Designing a minibinder against cobalt-precorrin 5A hydrolase

The site on this actinomycete cobalt-precorrin 5A hydrolase posed a problem of mixed chemistry. Its helices displayed a small hydrophobic patch bordered by acidic side chains and exposed backbone. Covering greasy surface is generally rewarding, but taking water away from a carboxylate or a carbonyl is costly unless something replaces the lost hydrogen bonds. A binder had to manage both within a small area.

Target sequence: MGDLVVGIGARDGVDPDTVLAAISAVVDDPTELHALATLERKATESSIAIAAAELGVPVLGFTADELSAVDVPTPSGRVAAEVGTPSVAEAAALLGAGGGDLLVRKRARNGVTVAVARNVW

Starting binder, 68 residues: HNLTREEHLAQMRRLLAAMVALSPADQEVFRRYIFKHYSDEDLEVMAPMYEEAKAEHRAALRAAGLPQ

The predicted pose of the binder on its target:
């Protein structure tokens, strides 16, 4: 079982290839993946479902309330809510991983944002 | 990474299992992805897997007491 949780934020209608490319940019070895994590509405969308099926991992869905409650650390030690709004990708990665630190802070391109956290479970 | 044949077959099965549970519109996205990325040899293998995935999905709905 892999150790990495990838949190995903994506616009509606994003191509599955774009989702897979974004994940591969931050995870070199897909056997290290434990799960994808995202907003619950997105968790069953075809682009995310295709990526999860290809990678052989589950998708963890979280409500907007759960995501907004996450204290995403910043490099200065302050929480993201004090300096701005945390991203869905970073919050979902931390929730899916059971807390801890981000290994890769959010990266966005082509309508997909990804972040990586190490699973503590 | 290079997948073993067994891993590749498992990957195909996962895609089809995920597809059959979705709306017709979402299934179309899966079909387009599959035809884009899988070889003619793979597609021949996937045809009977698809029938199995549909049958398994119907059986799961029956076991759960849900409409087909």
């Amino acid at each position: 079982m892999g150790d990495l949780v990838v949190g995903i934020g994506a616009r509606d209608g994003v191509d599955p290839d774009t989702v897979l490319a974004a994940i591969s940019a931050v995870v070199d070895d897909p056997t290290e993946l434990h799960a994808l994590a995202t907003l619950e509405r997105k968790a069953t969308e075809s682009s995310i479902a295709i990526a999860a099926a290809e990678l052989g991992v589950p998708v963890l869905g979280f409500t907007a309330d759960e995501l907004s409650a996450v204290d995403v650390p910043t490099p200065s030690g302050r929480v993201a809510a004090e300096v701005g709004t945390p991203s869905v990708a970073e919050a979902a990665a931390l929730l899916g991983a059971g807390g801890g630190d981000l290994l890769v802070r959010k990266r966005a391109r082509n309508g997909v944002t990804v972040a990586v956290a190490r699973n503590v479970w | 990474h290079n997948l073993t044949r067994e891993e590749h077959l498992a990957q195909m099965r996962r895609l089809l299992a995920a597809m059959v549970a979705l709306s017709p519109a979402d299934q179309e996205v899966f079909r387009r992805y599959i035809f884009k990325h899988y070889s003619d040899e793979d597609l021949e293998v996937m045809a009977p897997m698809y029938e199995e995935a549909k049958a398994e999905h119907r059986a799961a709905l029956r076991a759960a007491g849900l409409p087909q």

All structures and binding effects described here were computed, and none was measured in an experiment.

In the starting model, the binder's first and second helices lay against the site. Leu15, Phe30 and Tyr33 of the binder gathered around the target's Ile50, while polar side chains reached toward the target's Asp17 and Glu54. Each candidate made a single substitution in the working design, meaning the best sequence up to that point, and was compared with it. A substitution was carried forward only where this is stated.

Candidate 1. Arg14Lys was strongly disfavored by the calculation. From the binder's first helix, Arg14 had hydrogen-bonded to the backbone of the target's Ala53 and Glu54 and rested against Ala53 and Gly56. With lysine, the complex could not be modelled reliably. Both residues are positive, so charge alone seemed insufficient. Arginine's broad, flat guanidinium group can span neighboring carbonyls more readily than lysine's compact amine.

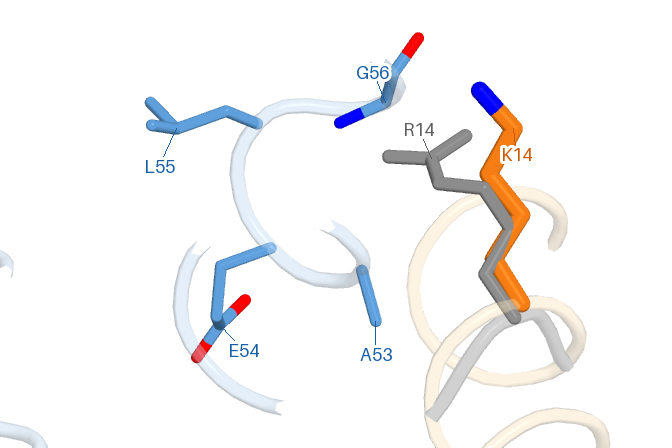
Arg14Lys is overlaid on the working design's pose near target Ala53, Glu54 and Gly56, with the old side chain gray, the new one orange and target residues blue. Throughout, dashed lines are the polar contacts of just the one model drawn; the text follows the consensus of the predictions, so the two can differ.

Candidate 2. Asp40Gly left predicted binding essentially unchanged. This position lay in the binder's third helix, and neither aspartate nor glycine made a lasting contact with the target. Glycine often destabilizes helices, but no such cost was apparent in the outcome.

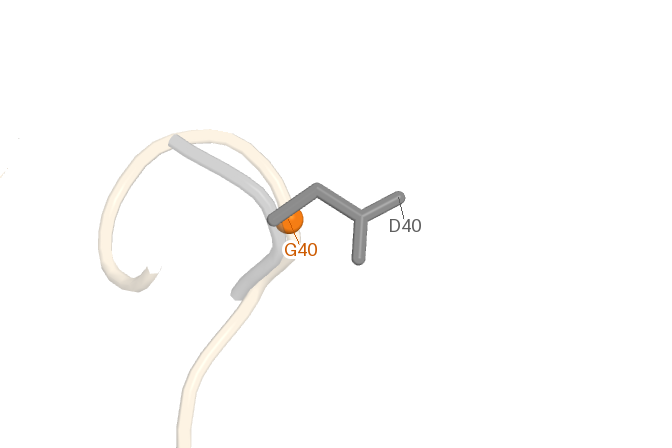
Asp40Gly is shown with no target residue close enough to draw.

Candidate 3. Tyr33Ala was predicted to impair binding severely. Tyr33, in the binder's second helix, had nestled against the target's Pro16, Leu20, Ile50 and Glu54, and had also hydrogen-bonded to Glu54. The alanine variant gave no dependable bound structure. Tyrosine probably suited this boundary because its ring could cover hydrophobic surface while its hydroxyl served the acid. A methyl group could do little of the former and none of the latter.

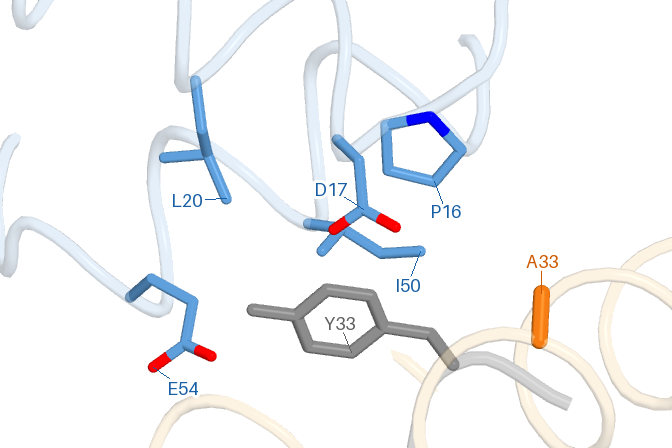
Tyr33Ala is overlaid on the working design's pose beside target Pro16, Leu20, Ile50 and Glu54.

Candidate 4. His1Glu was neither favored nor disfavored by the calculation. The binder's first residue sat in a terminal loop and had no consistent contact with the target before or after. The added negative charge was presumably too far from the site's acids to matter.

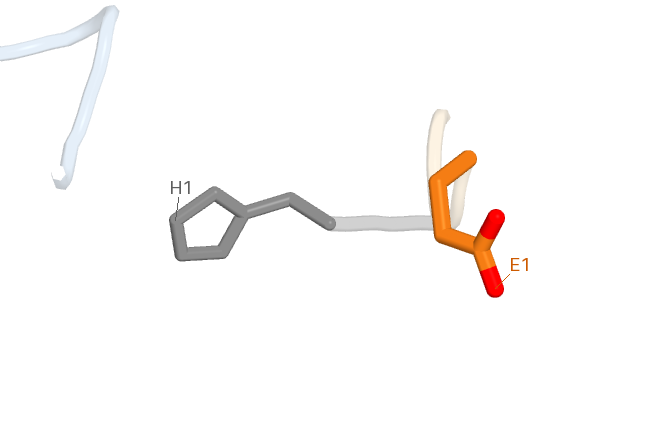
His1Glu is shown with the earlier binder overlaid on the new pose and no target residue in range.

Candidate 5. With Tyr38Met, predicted binding was greatly impaired. Tyr38, in the loop after the binder's second helix, had hydrogen-bonded to the target's Glu54. The methionine variant could not be placed on the target with confidence. Its side chain has no hydrogen-bond donor, so the likely cost was an acid left with one partner fewer.

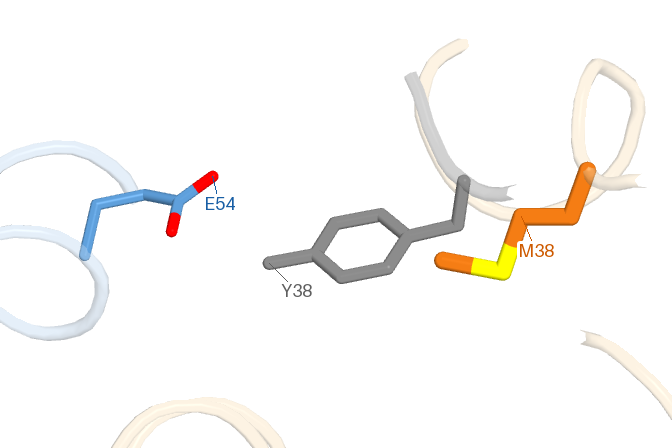
Tyr38Met is overlaid on the working design's pose next to target Glu54.

Candidate 6. Gln11Asn was disfavored by the calculation. From the binder's first helix, Gln11 had lain against the target's Glu54 and hydrogen-bonded to both its side chain and its backbone. Asparagine left the binding mode uncertain. It offers the same amide on a stalk one carbon shorter, which suggested that reach mattered here.

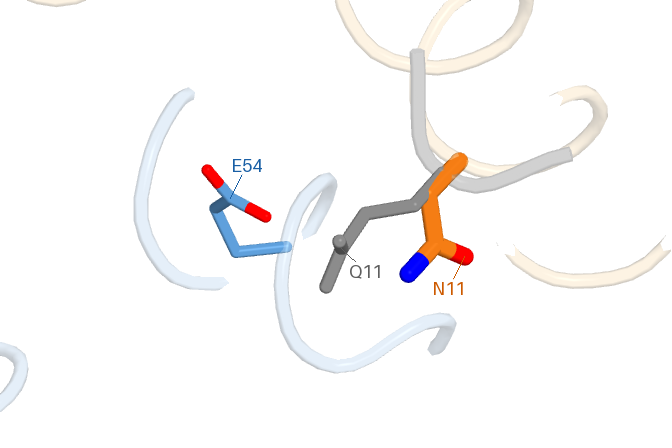
Gln11Asn is shown beside target Glu54.

Candidate 7. Leu15Arg was predicted to impair binding by a wide margin. Leu15, in the binder's first helix, had fitted against the target's Ile50, Ala53 and Glu54, and no trustworthy complex emerged with arginine. A nearby glutamate might seem to invite a positive charge, but this position faced largely nonpolar surface. Arginine was probably too long and too costly to bury there.

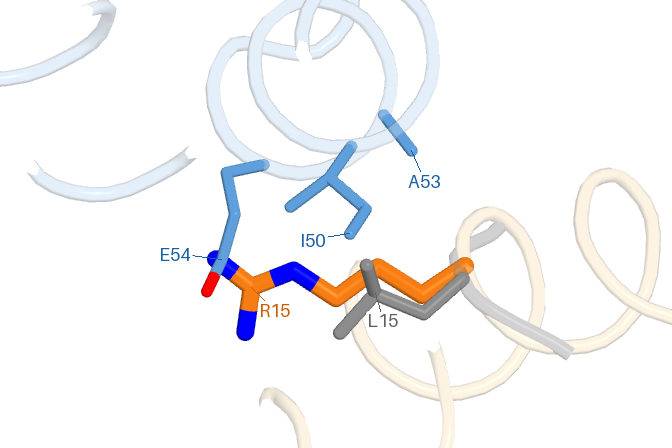
Leu15Arg is overlaid on the working design's pose facing target Ile50, Ala53 and Glu54.

Candidate 8. Gln11Glu was heavily disfavored by the calculation. The binder's glutamine had hydrogen-bonded to the target's Glu54, whereas glutamate yielded no reliable bound arrangement. The shape hardly changed, but an amide able to donate hydrogen bonds became a negative group that could only accept them. Repulsion from Glu54 could explain why this fared worse than asparagine.

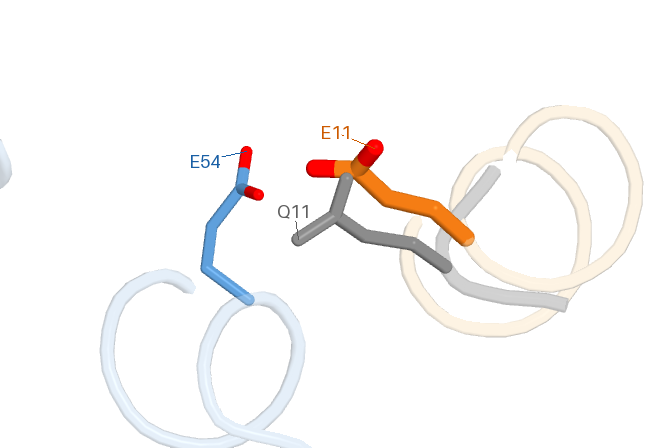
Gln11Glu is shown next to target Glu54.

Candidate 9. Tyr33Trp brought a large predicted impairment of binding. The binder's tyrosine had fitted among the target's Pro16, Leu20 and Ile50 while bonding to Glu54, but the tryptophan variant had no convincing position on the target. Its indole is wider and holds its donor in a different place. Together with the alanine result, this suggested a need for tyrosine's particular shape and hydroxyl.

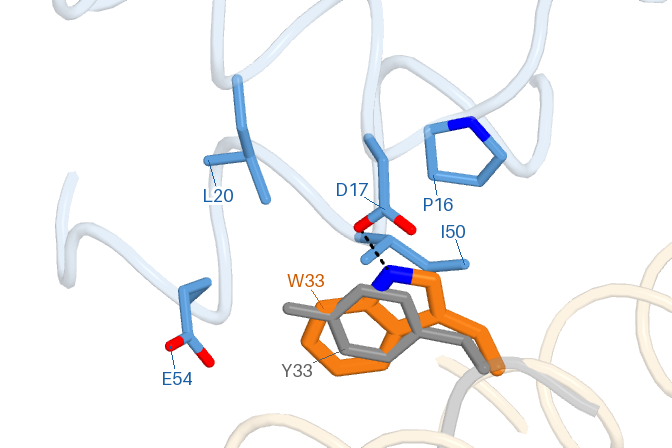
Tyr33Trp is shown among target Pro16, Asp17, Leu20, Ile50 and Glu54.

Candidate 10. Leu22Phe was also strongly disfavored by the calculation. Leu22, in the loop between the binder's first and second helices, had only grazed the target's Thr44. With phenylalanine, the modelled complex became unreliable. Losing so faint a contact could not account for the result, although a bulky, wholly nonpolar ring may have been hard to accommodate beside the target's polar loop.

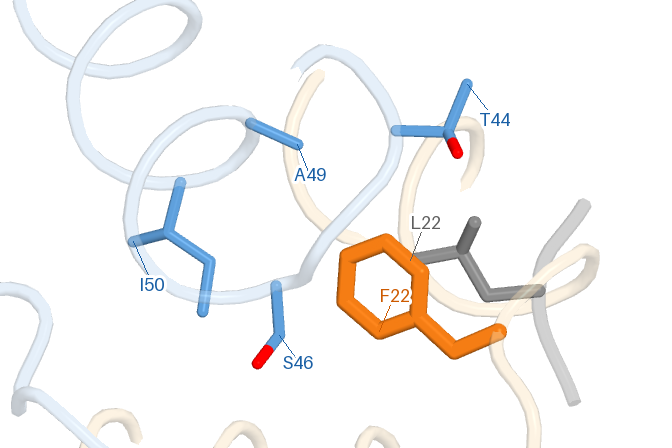
Leu22Phe is shown near target Thr44, Ser46, Ala49 and Ile50.

Candidate 11. Leu22Ser made no appreciable difference to predicted binding. The binder's slight touch on the target's Thr44 disappeared, and serine formed no steady contact in its place. Leucine therefore seemed to contribute little, which implied that the previous result arose from something phenylalanine introduced.

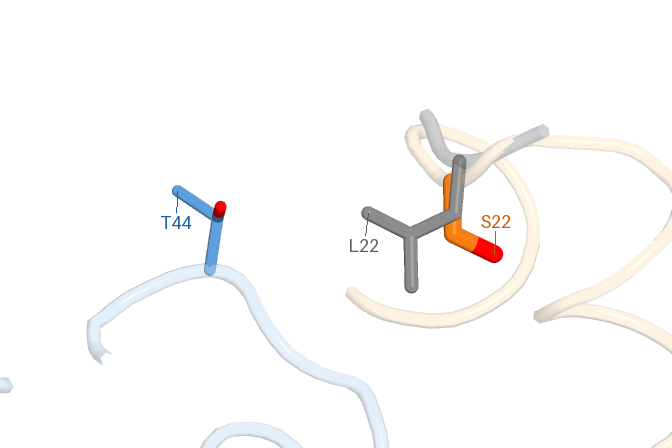
Leu22Ser is shown near target Thr44.

Candidate 12. Ala18Leu was predicted to impair binding sharply. Ala18, in the binder's first helix, had just brushed the target's Ala53, and the leucine variant gave no well-defined complex. The helices probably approached too closely here to admit a branched side chain. A residue with little contact can still matter by leaving room.

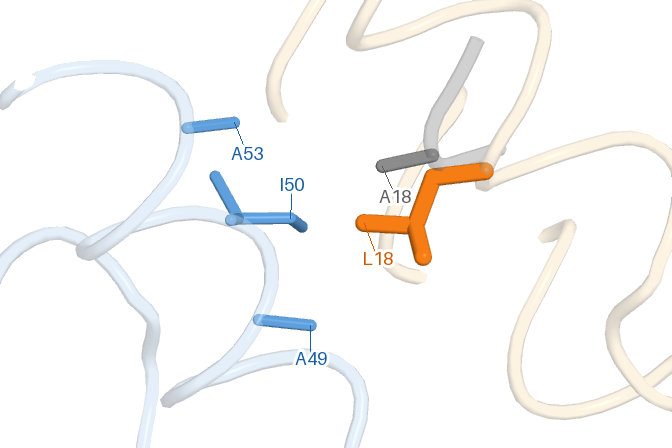
Ala18Leu is shown opposite target Ala49, Ile50 and Ala53.

Candidate 13. The calculation on Gln11His disfavored the change. The binder's glutamine had engaged the side chain and backbone of the target's Glu54, but with histidine the placement of the binder was doubtful. Histidine can donate hydrogen bonds, yet its ring is less adaptable and usually uncharged. As with asparagine, the donor may have been poorly placed.

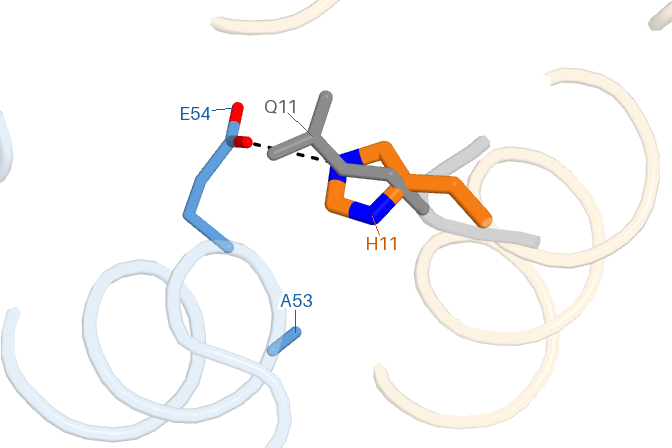
Gln11His is shown beside target Ala53 and Glu54.

Candidate 14. For Lys36Tyr, the prediction was much weaker binding. Lys36, in the binder's second helix, had formed a salt bridge with the target's Asp17. No dependable complex was found with tyrosine. Replacing a flexible cation with a stiff, neutral ring removed the charge pairing, which probably helped secure this edge of the interface.

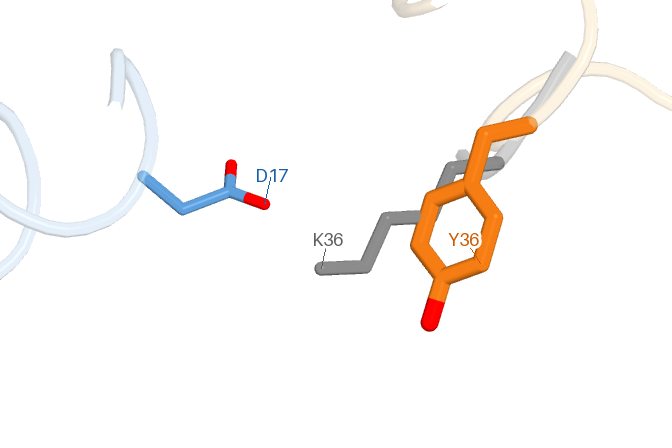
Lys36Tyr is shown next to target Asp17.

Candidate 15. Gln11Arg was strongly favored by the calculation and was carried into the working design. In this model, the binder's arginine made only glancing contact with the target's Glu54, and glutamine's hydrogen bonds were gone. The contacts therefore did not explain the gain. Attraction between a long, positive side chain and the acid was a plausible cause, consistent with the poorer results for shorter asparagine and histidine and for negative glutamate.

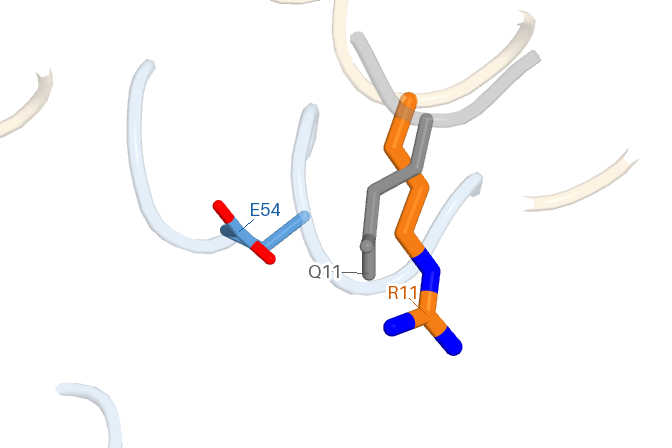
Gln11Arg is shown near target Glu54.

Candidate 16. His37Gln was predicted to impair binding greatly. His37, at the end of the binder's second helix, had hydrogen-bonded to the target's Asp17, and the glutamine variant could not be positioned reliably. Glutamine is also a donor, so polarity alone did not appear to be enough. The ring may have held its donor at a better angle.

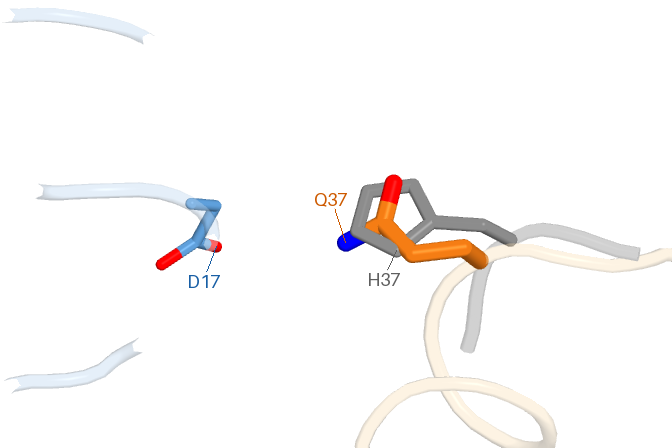
His37Gln is shown beside target Asp17.

Candidate 17. Arg14Ser was disfavored by the calculation to a large degree. The binder's arginine had bonded to the backbone of the target's Ala53 and Glu54 and had lain against Ala53 and Gly56. Serine kept only a faint touch on Ala53. It was probably too short to cover the end of the target helix or reach the carbonyls exposed there.

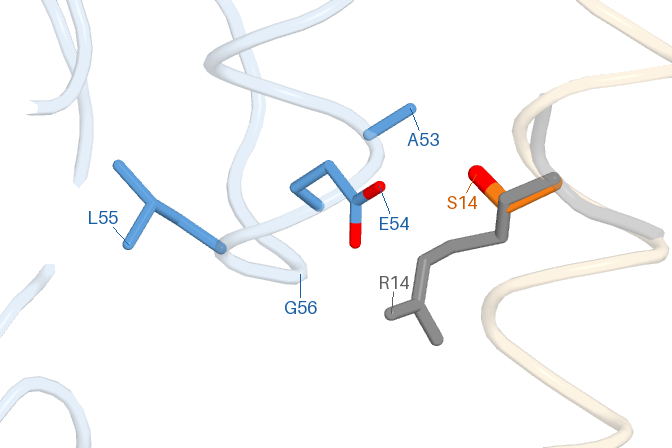
Arg14Ser is shown near target Ala53, Glu54 and Gly56.

Candidate 18. Leu22His was predicted to improve binding and joined Gln11Arg in the working design. Where the binder's leucine had skimmed the target's Thr44, histidine hydrogen-bonded to that residue's backbone. Elsewhere, binder Arg14 lost its bond to the Glu54 backbone and binder Phe30 lost contact with target Ala49, but the balance was still favorable. Histidine seemed to combine the reach that serine lacked with the hydrogen bonding that phenylalanine could not offer.

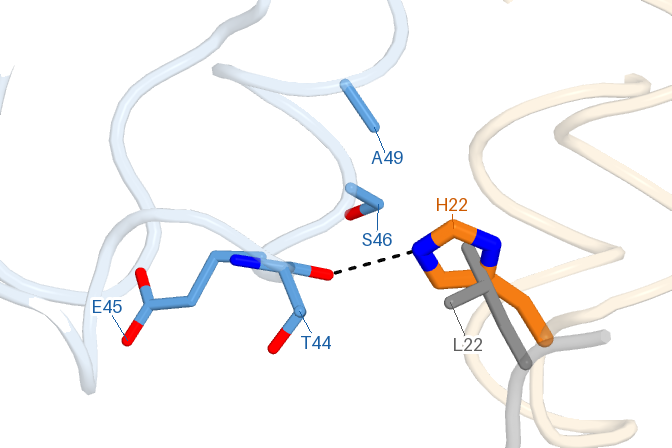
Leu22His is shown beside target Thr44, Glu45, Ser46 and Ala49.

Candidate 19. Arg14Tyr was predicted to impair binding and was not kept. The binder's tyrosine still rested on the target's Ala53, but it gave up arginine's contact with Gly56 and bonded to the backbone of Val57 instead of Ala53. Binder Arg11 now touched Gly56, yet the new contacts did not make up the difference. With the lysine and serine results, this suggested that the guanidinium group was especially suited to the end of this helix.

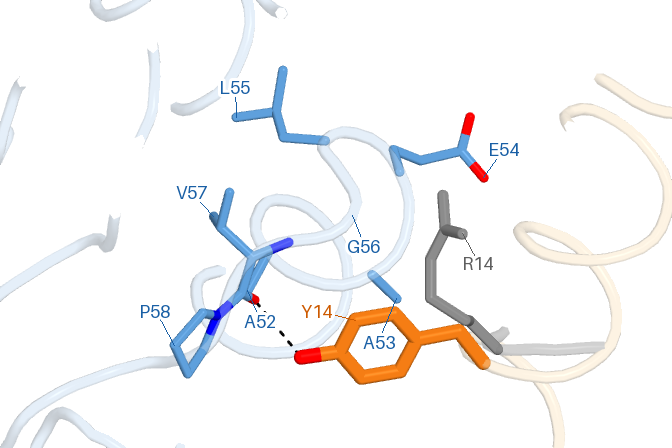
Arg14Tyr is shown beside target Ala53, Glu54, Gly56 and Val57.

The best design overall was candidate 18, which carried Gln11Arg and Leu22His. It was predicted to bind far better than the starting binder, and its interface was modelled with confidence. In this model, Arg11 lay against the target's Glu54 and formed a salt bridge with it, an interaction not seen when the substitution first appeared.

Final binder sequence: HNLTREEHLARMRRLLAAMVAHSPADQEVFRRYIFKHYSDEDLEVMAPMYEEAKAEHRAALRAAGLPQ

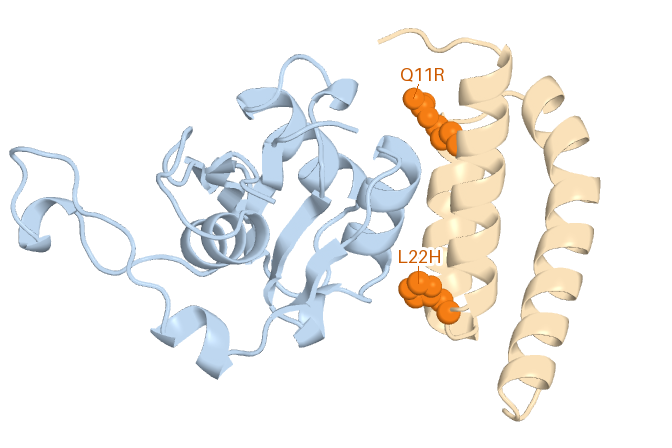
The final complex is shown with the target pale blue, the binder pale orange and the substituted side chains, Arg11 and His22, as orange spheres.

Taken together, the predictions favored a closely fitted hydrophobic center. On the binder, this meant leucine at position 15 against the target's Ile50 and Ala53, a small alanine at 18, and tyrosine at 33 to link the Pro16, Leu20 and Ile50 patch with Glu54. Binder Asp26, Val29 and Phe30 added packing around the target's Ser46, although their importance was not tested.

Around that center, the predictions favored positive charges and well-placed hydrogen-bond donors. The target's Glu54 was served by binder Arg11 and Tyr38 as well as Tyr33, and its Asp17 by binder Lys36 and His37. Exposed target backbone was met by binder Arg14 at Ala53 and by binder His22 at Thr44. The changes tried at binder positions 1 and 40, away from the site, made little difference. The calculations argued against an acid facing Glu54, a charge at position 15, extra bulk at 18, a large nonpolar ring at 22, and a smaller or larger residue at 33. They also cautioned against assuming that similar residues are interchangeable, since even lysine for arginine or glutamine for histidine carried a large predicted cost.